Designing a minibinder against a DUF177 domain-containing protein

The target is a DUF177 domain-containing protein from unclassified Candidatus Peregrinibacteria.

Target sequence: MTNDKLTFSVSTLMEKPMATSESYTFDAEAEFEDIKAISNVTGKVSVMKIDKGFNVITSNVDIKVAFECERCLRDFTKEIHVPAAERQFYFTAPENIEDPADIFLIDKKRQKIDLTDMLRQEIALHFPVIQVCSDGCKGICHICGNNRNEKSCNCEDEHSSDHKPFAGLKDLLK

Starting binder: NKEIRELLKEQQEYLEYIQSQYADFKELVKEIREKGLVSEEEMEEFYELADRIERMYVKEILFLQEIIVLLRRMIRRSQ

All structures and binding effects here are computed, and would need confirming by experiment.

1. What happens when binder Arg55 changes to Leu and Gln65 to Glu? Arg55 rests against target Asp102 and Ile103, while Gln65 hydrogen-bonds to the backbone of target Ala124. The mutant is a far poorer predicted binder than the starting design, which remains the incumbent, or best so far. No reliable complex emerges. Both substitutions make the binder more negative, which may suit this acidic target badly.

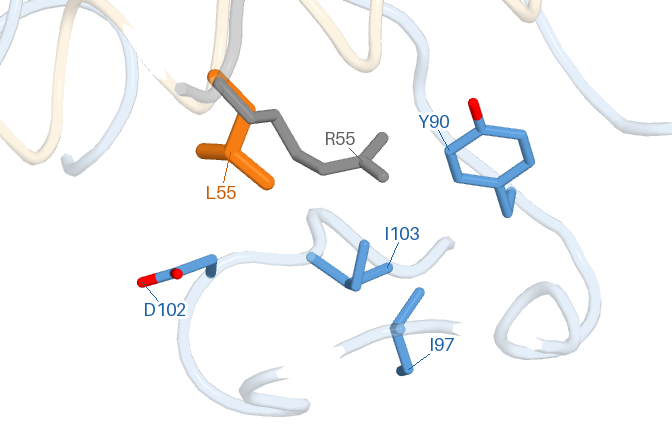
Arg55 to Leu, overlaid on the earlier pose near target Asp102 and Ile103, with the old side chain gray, the new one orange and target residues blue. The close-ups each come from a single predicted structure, whose polar contacts are dashed; the description keeps to bonds found in a majority of the models.

2. How does the binder fare with Gln12 to Trp and Glu16 to Met? Both original residues touch target Val129, and Gln12 hydrogen-bonds to its backbone and to target Glu70. This pair is expected to hurt badly, leaving the binding position uncertain. Trp may be too bulky to reproduce Gln's bonds, though Met could also contribute.

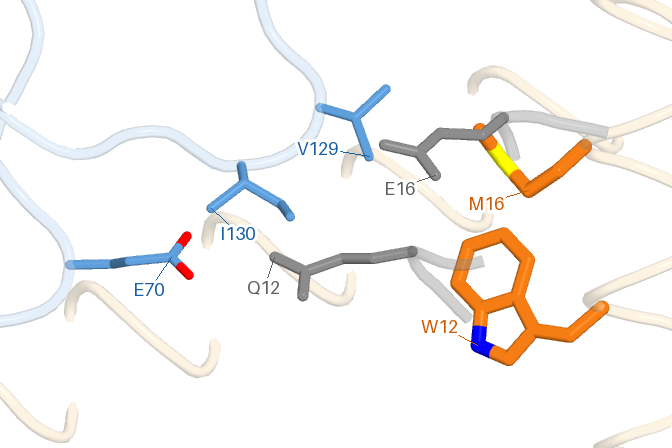
Gln12 to Trp and Glu16 to Met, overlaid near target Glu70 and Val129.

3. What about Arg5 to Leu with Asp51 to Glu? Arg5 has no lasting target contact, whereas binder Asp51 lies against target Gln88 and hydrogen-bonds to its backbone and to target Tyr90. Predicted binding is essentially unchanged, so the incumbent stays. Leu5 likewise makes no steady contact. Glu51 loses the backbone bond but keeps its other contacts, suggesting that a longer acid is tolerated.

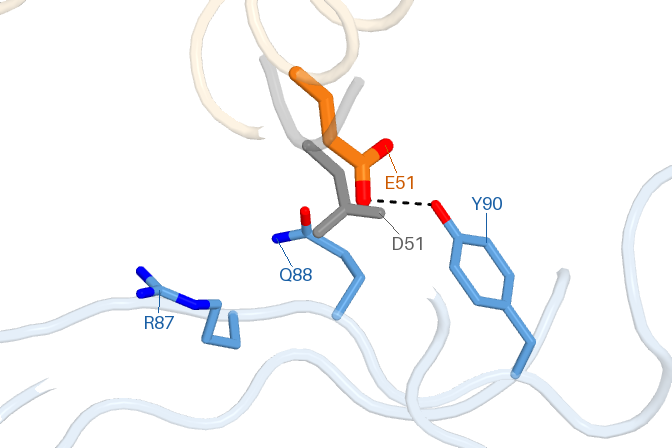
Asp51 to Glu beside target Gln88 and Tyr90.

4. What follows from Glu16 to Arg and Asp51 to Asn? Glu16 leans on target Val129, and binder Asp51 links target Gln88 and Tyr90. The result is a poorer predicted binder and is set aside. Arg16 only grazes target Val129 and Ile130, while Asn51 bonds to Gln88 but loses Tyr90. A carboxylate may accept the tyrosine's hydrogen bond better than an amide does, although Arg16 could share the blame.

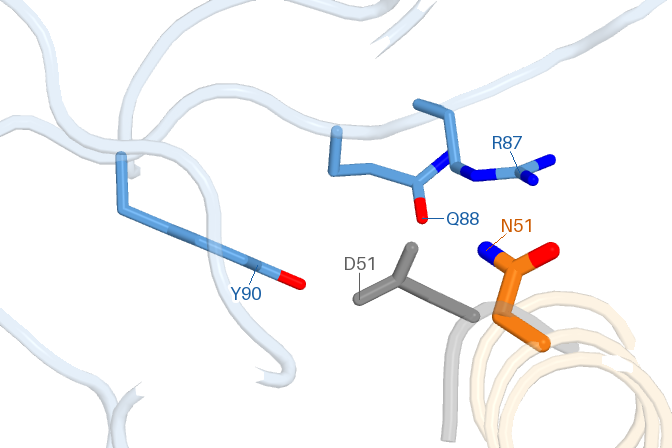
Asp51 to Asn beside target Gln88 and Tyr90.

5. What do Leu62 to Ser and Arg72 to Thr do? Leu62 sits against target Gln121 and Leu125. Arg72 forms a salt bridge with target Glu70 and hydrogen-bonds to target Gln131 and the Val129 backbone. Predicted binding suffers greatly, and the mutant cannot be placed with confidence. Ser probably offers too little nonpolar surface, and Thr lacks Arg's reach and charge.

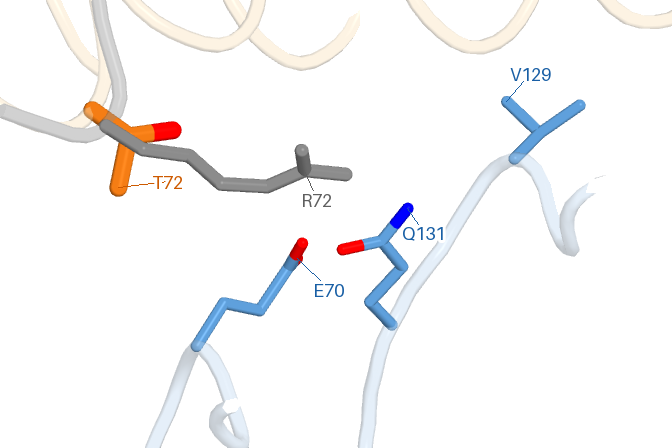
Arg72 to Thr, overlaid near target Glu70, Val129 and Gln131.

6. How do Tyr47 to Leu and Glu54 to Gln compare? Tyr47 covers target Met48, Ile50 and Asn55. Glu54 pairs with target Arg87 but lies near the like-charged target Glu122. This mutant is a better predicted binder and becomes the incumbent. Leu47 keeps only the Asn55 contact, while Gln54 hydrogen-bonds to Arg87 and the target Glu86 backbone. Binder Tyr22 and Lys26 gain hydrogen bonds, though Gln12 loses its bond to target Glu70. Relief of charge repulsion may explain the gain, but neither substitution is isolated.

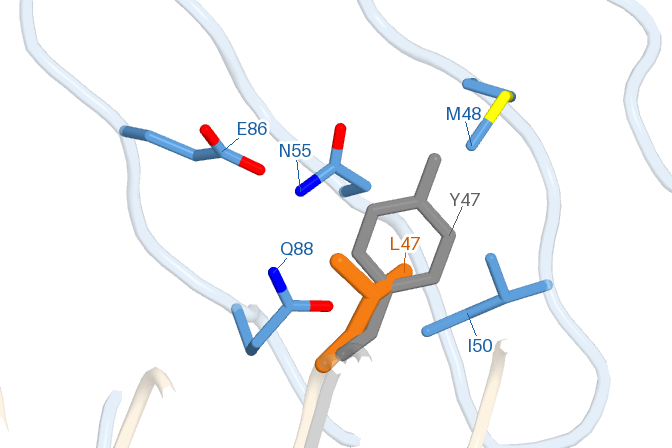
Tyr47 to Leu beside target Met48, Ile50 and Asn55.

7. What is the effect of Arg33 to Glu and Arg76 to Gln? These arginines form salt bridges with target Glu86 and Glu68, respectively. The mutant is a much poorer predicted binder than the incumbent. Neither new residue holds a steady contact, the binder shifts, and its Gln19 and Tyr22 lose hydrogen bonds. The salt bridges probably help hold the helices in place.

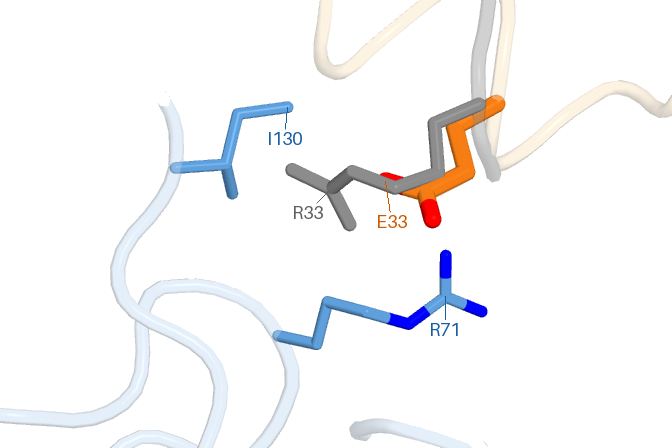
Arg33 to Glu, with the old binder laid onto the new pose and target Arg71 and Ile130 drawn.

8. What comes of Gln19 to Asn with Arg72 to His? Gln19 hydrogen-bonds to the target Leu125 backbone, and Arg72 engages target Glu70 and the Val129 backbone. These substitutions are expected to hurt severely, and no dependable arrangement is found. Both shorter side chains may fail to reach their partners, and His is usually uncharged.

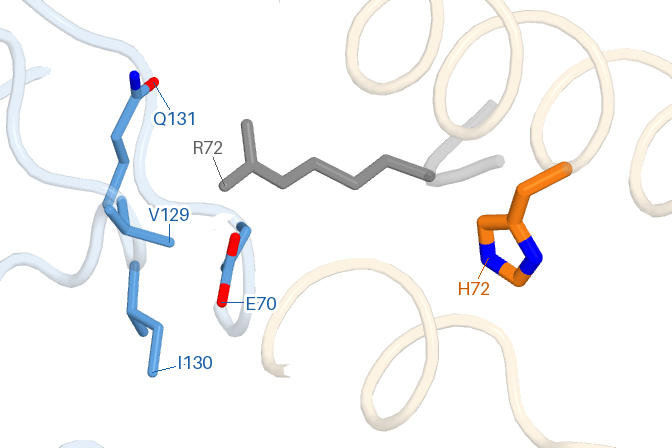
Arg72 to His, overlaid near target Glu70 and Val129.

9. How does Gln65 to Tyr perform alone? Gln65 hydrogen-bonds to the target Ala124 backbone. The mutant is a far poorer predicted binder, without a well-defined placement. This time the loss belongs to position 65, where a rigid ring probably cannot mimic the slender, flexible amide.

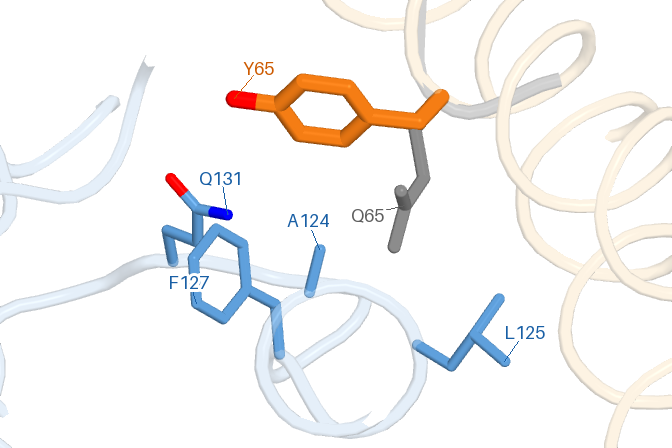
Gln65 to Tyr, overlaid near target Ala124 and Leu125.

10. What if Leu15 changes to Val and Glu48 to Arg? Leu15 touches target Val129, and Glu48 forms a salt bridge with target Lys52. The pair is expected to hurt greatly, and the modelled complex is unreliable. Val may fall short of Val129, while Arg48 could repel Lys52.

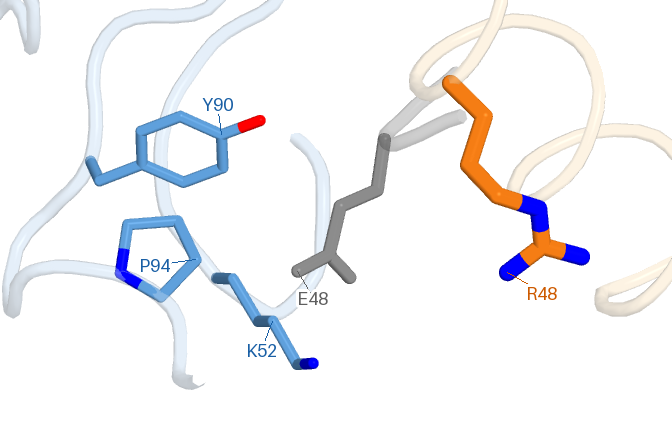
Glu48 to Arg, overlaid near target Lys52.

11. Where do Leu15 to Asp and Leu47 to Met lead? The leucines contact target Val129 and Asn55, respectively. They yield a much poorer predicted binder whose position is unresolved. A charge against nonpolar Val129 seems the likelier cause than the mild change to Met.

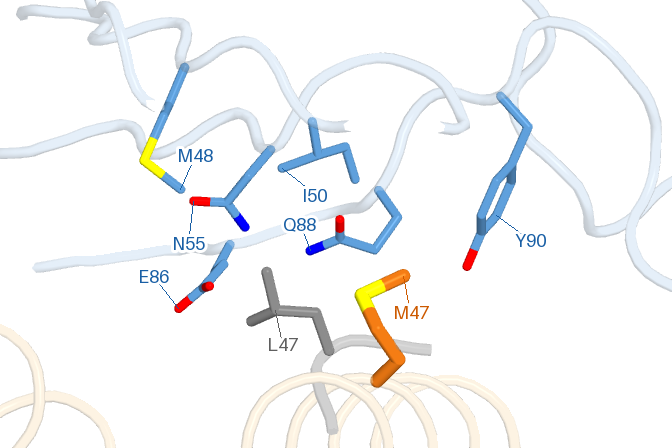
Leu47 to Met, overlaid near target Met48, Ile50 and Asn55.

12. What about Glu44 to Lys with Glu48 to Ile? Glu44 nestles against the target loop from Ile50 to Lys52, hydrogen-bonding to its backbone despite the nearby charge of target Asp51. Glu48 pairs with target Lys52. Predicted binding falls sharply, and no convincing complex appears. Lys cannot accept hydrogen bonds from backbone NH groups and Ile cannot form a salt bridge, so the hold on this loop is probably lost.

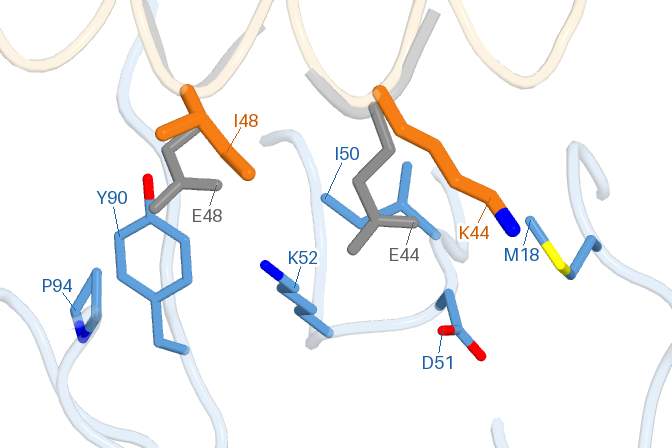
Glu44 to Lys and Glu48 to Ile, overlaid near target Ile50, Asp51 and Lys52.

13. What does Gln54 to Arg do by itself? Gln54 hydrogen-bonds to target Arg87 and the Glu86 backbone. The substitution is expected to help, and this mutant takes over as incumbent. Arg54 keeps the backbone bond, lies along both target residues and adds a salt bridge to Glu86. That attraction apparently outweighs repulsion from Arg87.

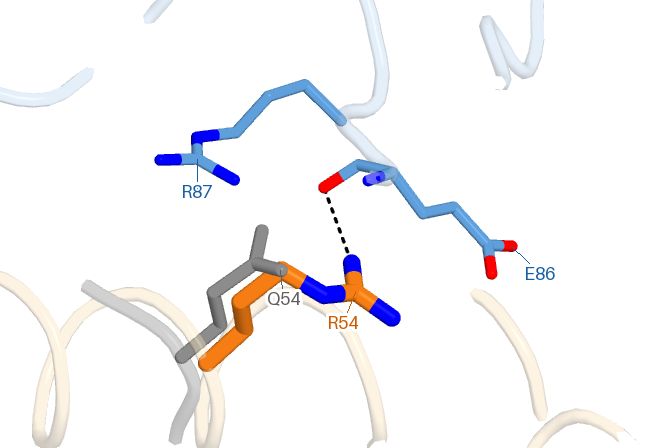
Gln54 to Arg beside target Glu86 and Arg87.

14. How do Leu15 to Phe and Val29 to Ser fare? Leu15 meets target Val129, while Val29 just brushes target Glu86. This is a far poorer predicted binder, with no trustworthy placement. Phe may crowd Val129, or Ser may weaken the binder's helix. Leu15 has now been replaced unfavorably by smaller, charged and larger residues, though never alone.

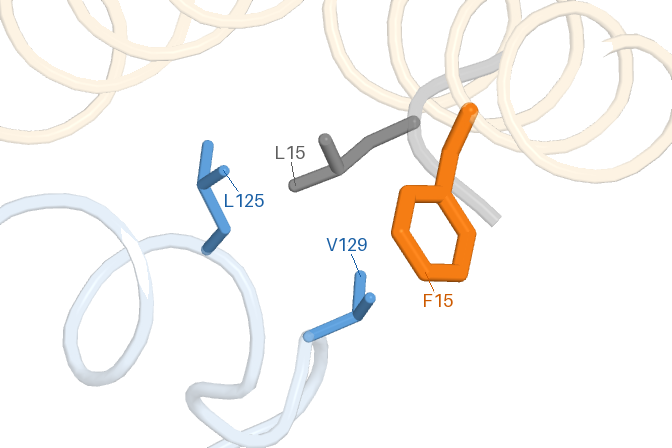
Leu15 to Phe, overlaid near target Leu125 and Val129.

15. What results from Ile61 to Met and Gln65 to Leu? Ile61 rests on target Leu125, beside Gln65's bond to the target Ala124 backbone. The substitutions are expected to hurt heavily, and the binding mode becomes uncertain. Leu cannot make that hydrogen bond, consistent with Glu and Tyr also being poor stand-ins here. Met61's share is unknown.

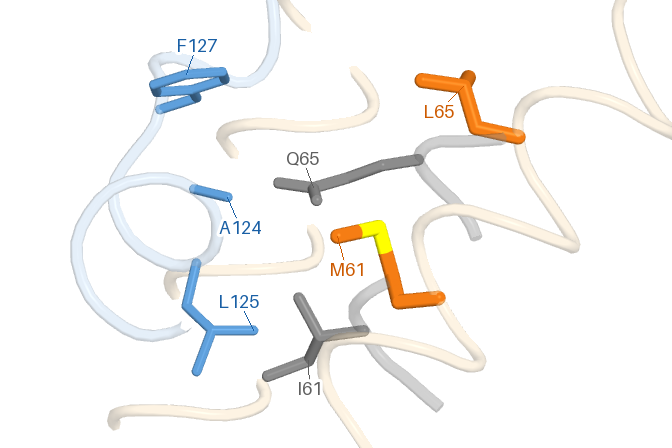
Gln65 to Leu and Ile61 to Met, overlaid near target Ala124 and Leu125.

16. What happens with Glu16 to Ala and Leu62 to Phe? In the incumbent, Glu16 touches target Val129 and Leu62 touches target Leu125. The mutant is a better predicted binder and replaces it. Ala16 scarcely reaches Val129, but Phe62 spreads across target Gln121, Ala124 and Leu125, and binder Gln19 gains a hydrogen bond to the target Phe127 backbone. The ring plausibly covers this helix more fully, though Ala16 may contribute too.

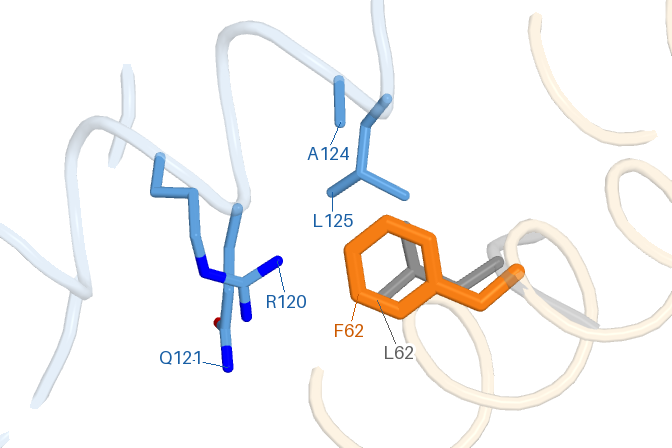
Leu62 to Phe beside target Gln121, Ala124 and Leu125.

The best design overall carries Glu16 to Ala, Tyr47 to Leu, Glu54 to Arg and Leu62 to Phe. It is a far better predicted binder than the start, with a confidently modelled interface.

Final binder: NKEIRELLKEQQEYLAYIQSQYADFKELVKEIREKGLVSEEEMEEFLELADRIRRMYVKEIFFLQEIIVLLRRMIRRSQ

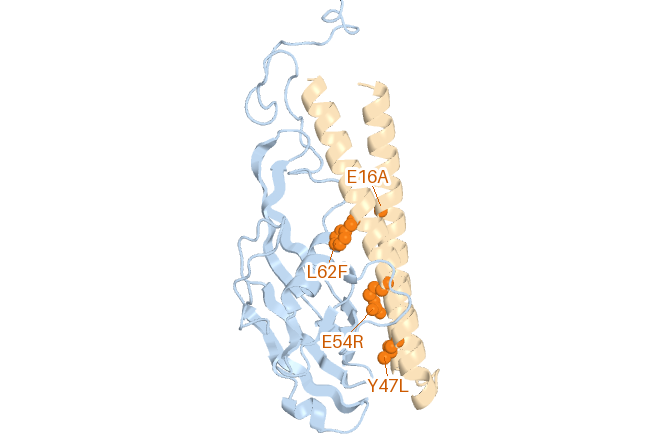
The final complex, with the target pale blue, the binder pale orange and side chains that differ from the start as orange spheres.

What does this target want from a binder? The predictions favor nonpolar cover around target Leu125, supplied by binder Tyr22, Val58, Ile61 and Phe62, and a medium-sized Leu15 against target Val129. They also favor glutamines at binder positions 12, 19 and 65, with the latter two bonding to the target backbone.

Among charged residues, the predictions favor binder Arg33 and Arg54 near target Glu86, Arg72 at target Glu70 and Arg76 at target Glu68. Acids suit binder positions 44 and 48, by the target Lys52 loop, and position 51, by target Tyr90.

They argue against shortening Arg72 or Gln19, putting a small polar residue at binder position 62, reversing charges in salt bridges, or replacing Leu15 or Gln65. Only Gln54 to Arg and Gln65 to Tyr are tested singly, so the other preferences are less certain.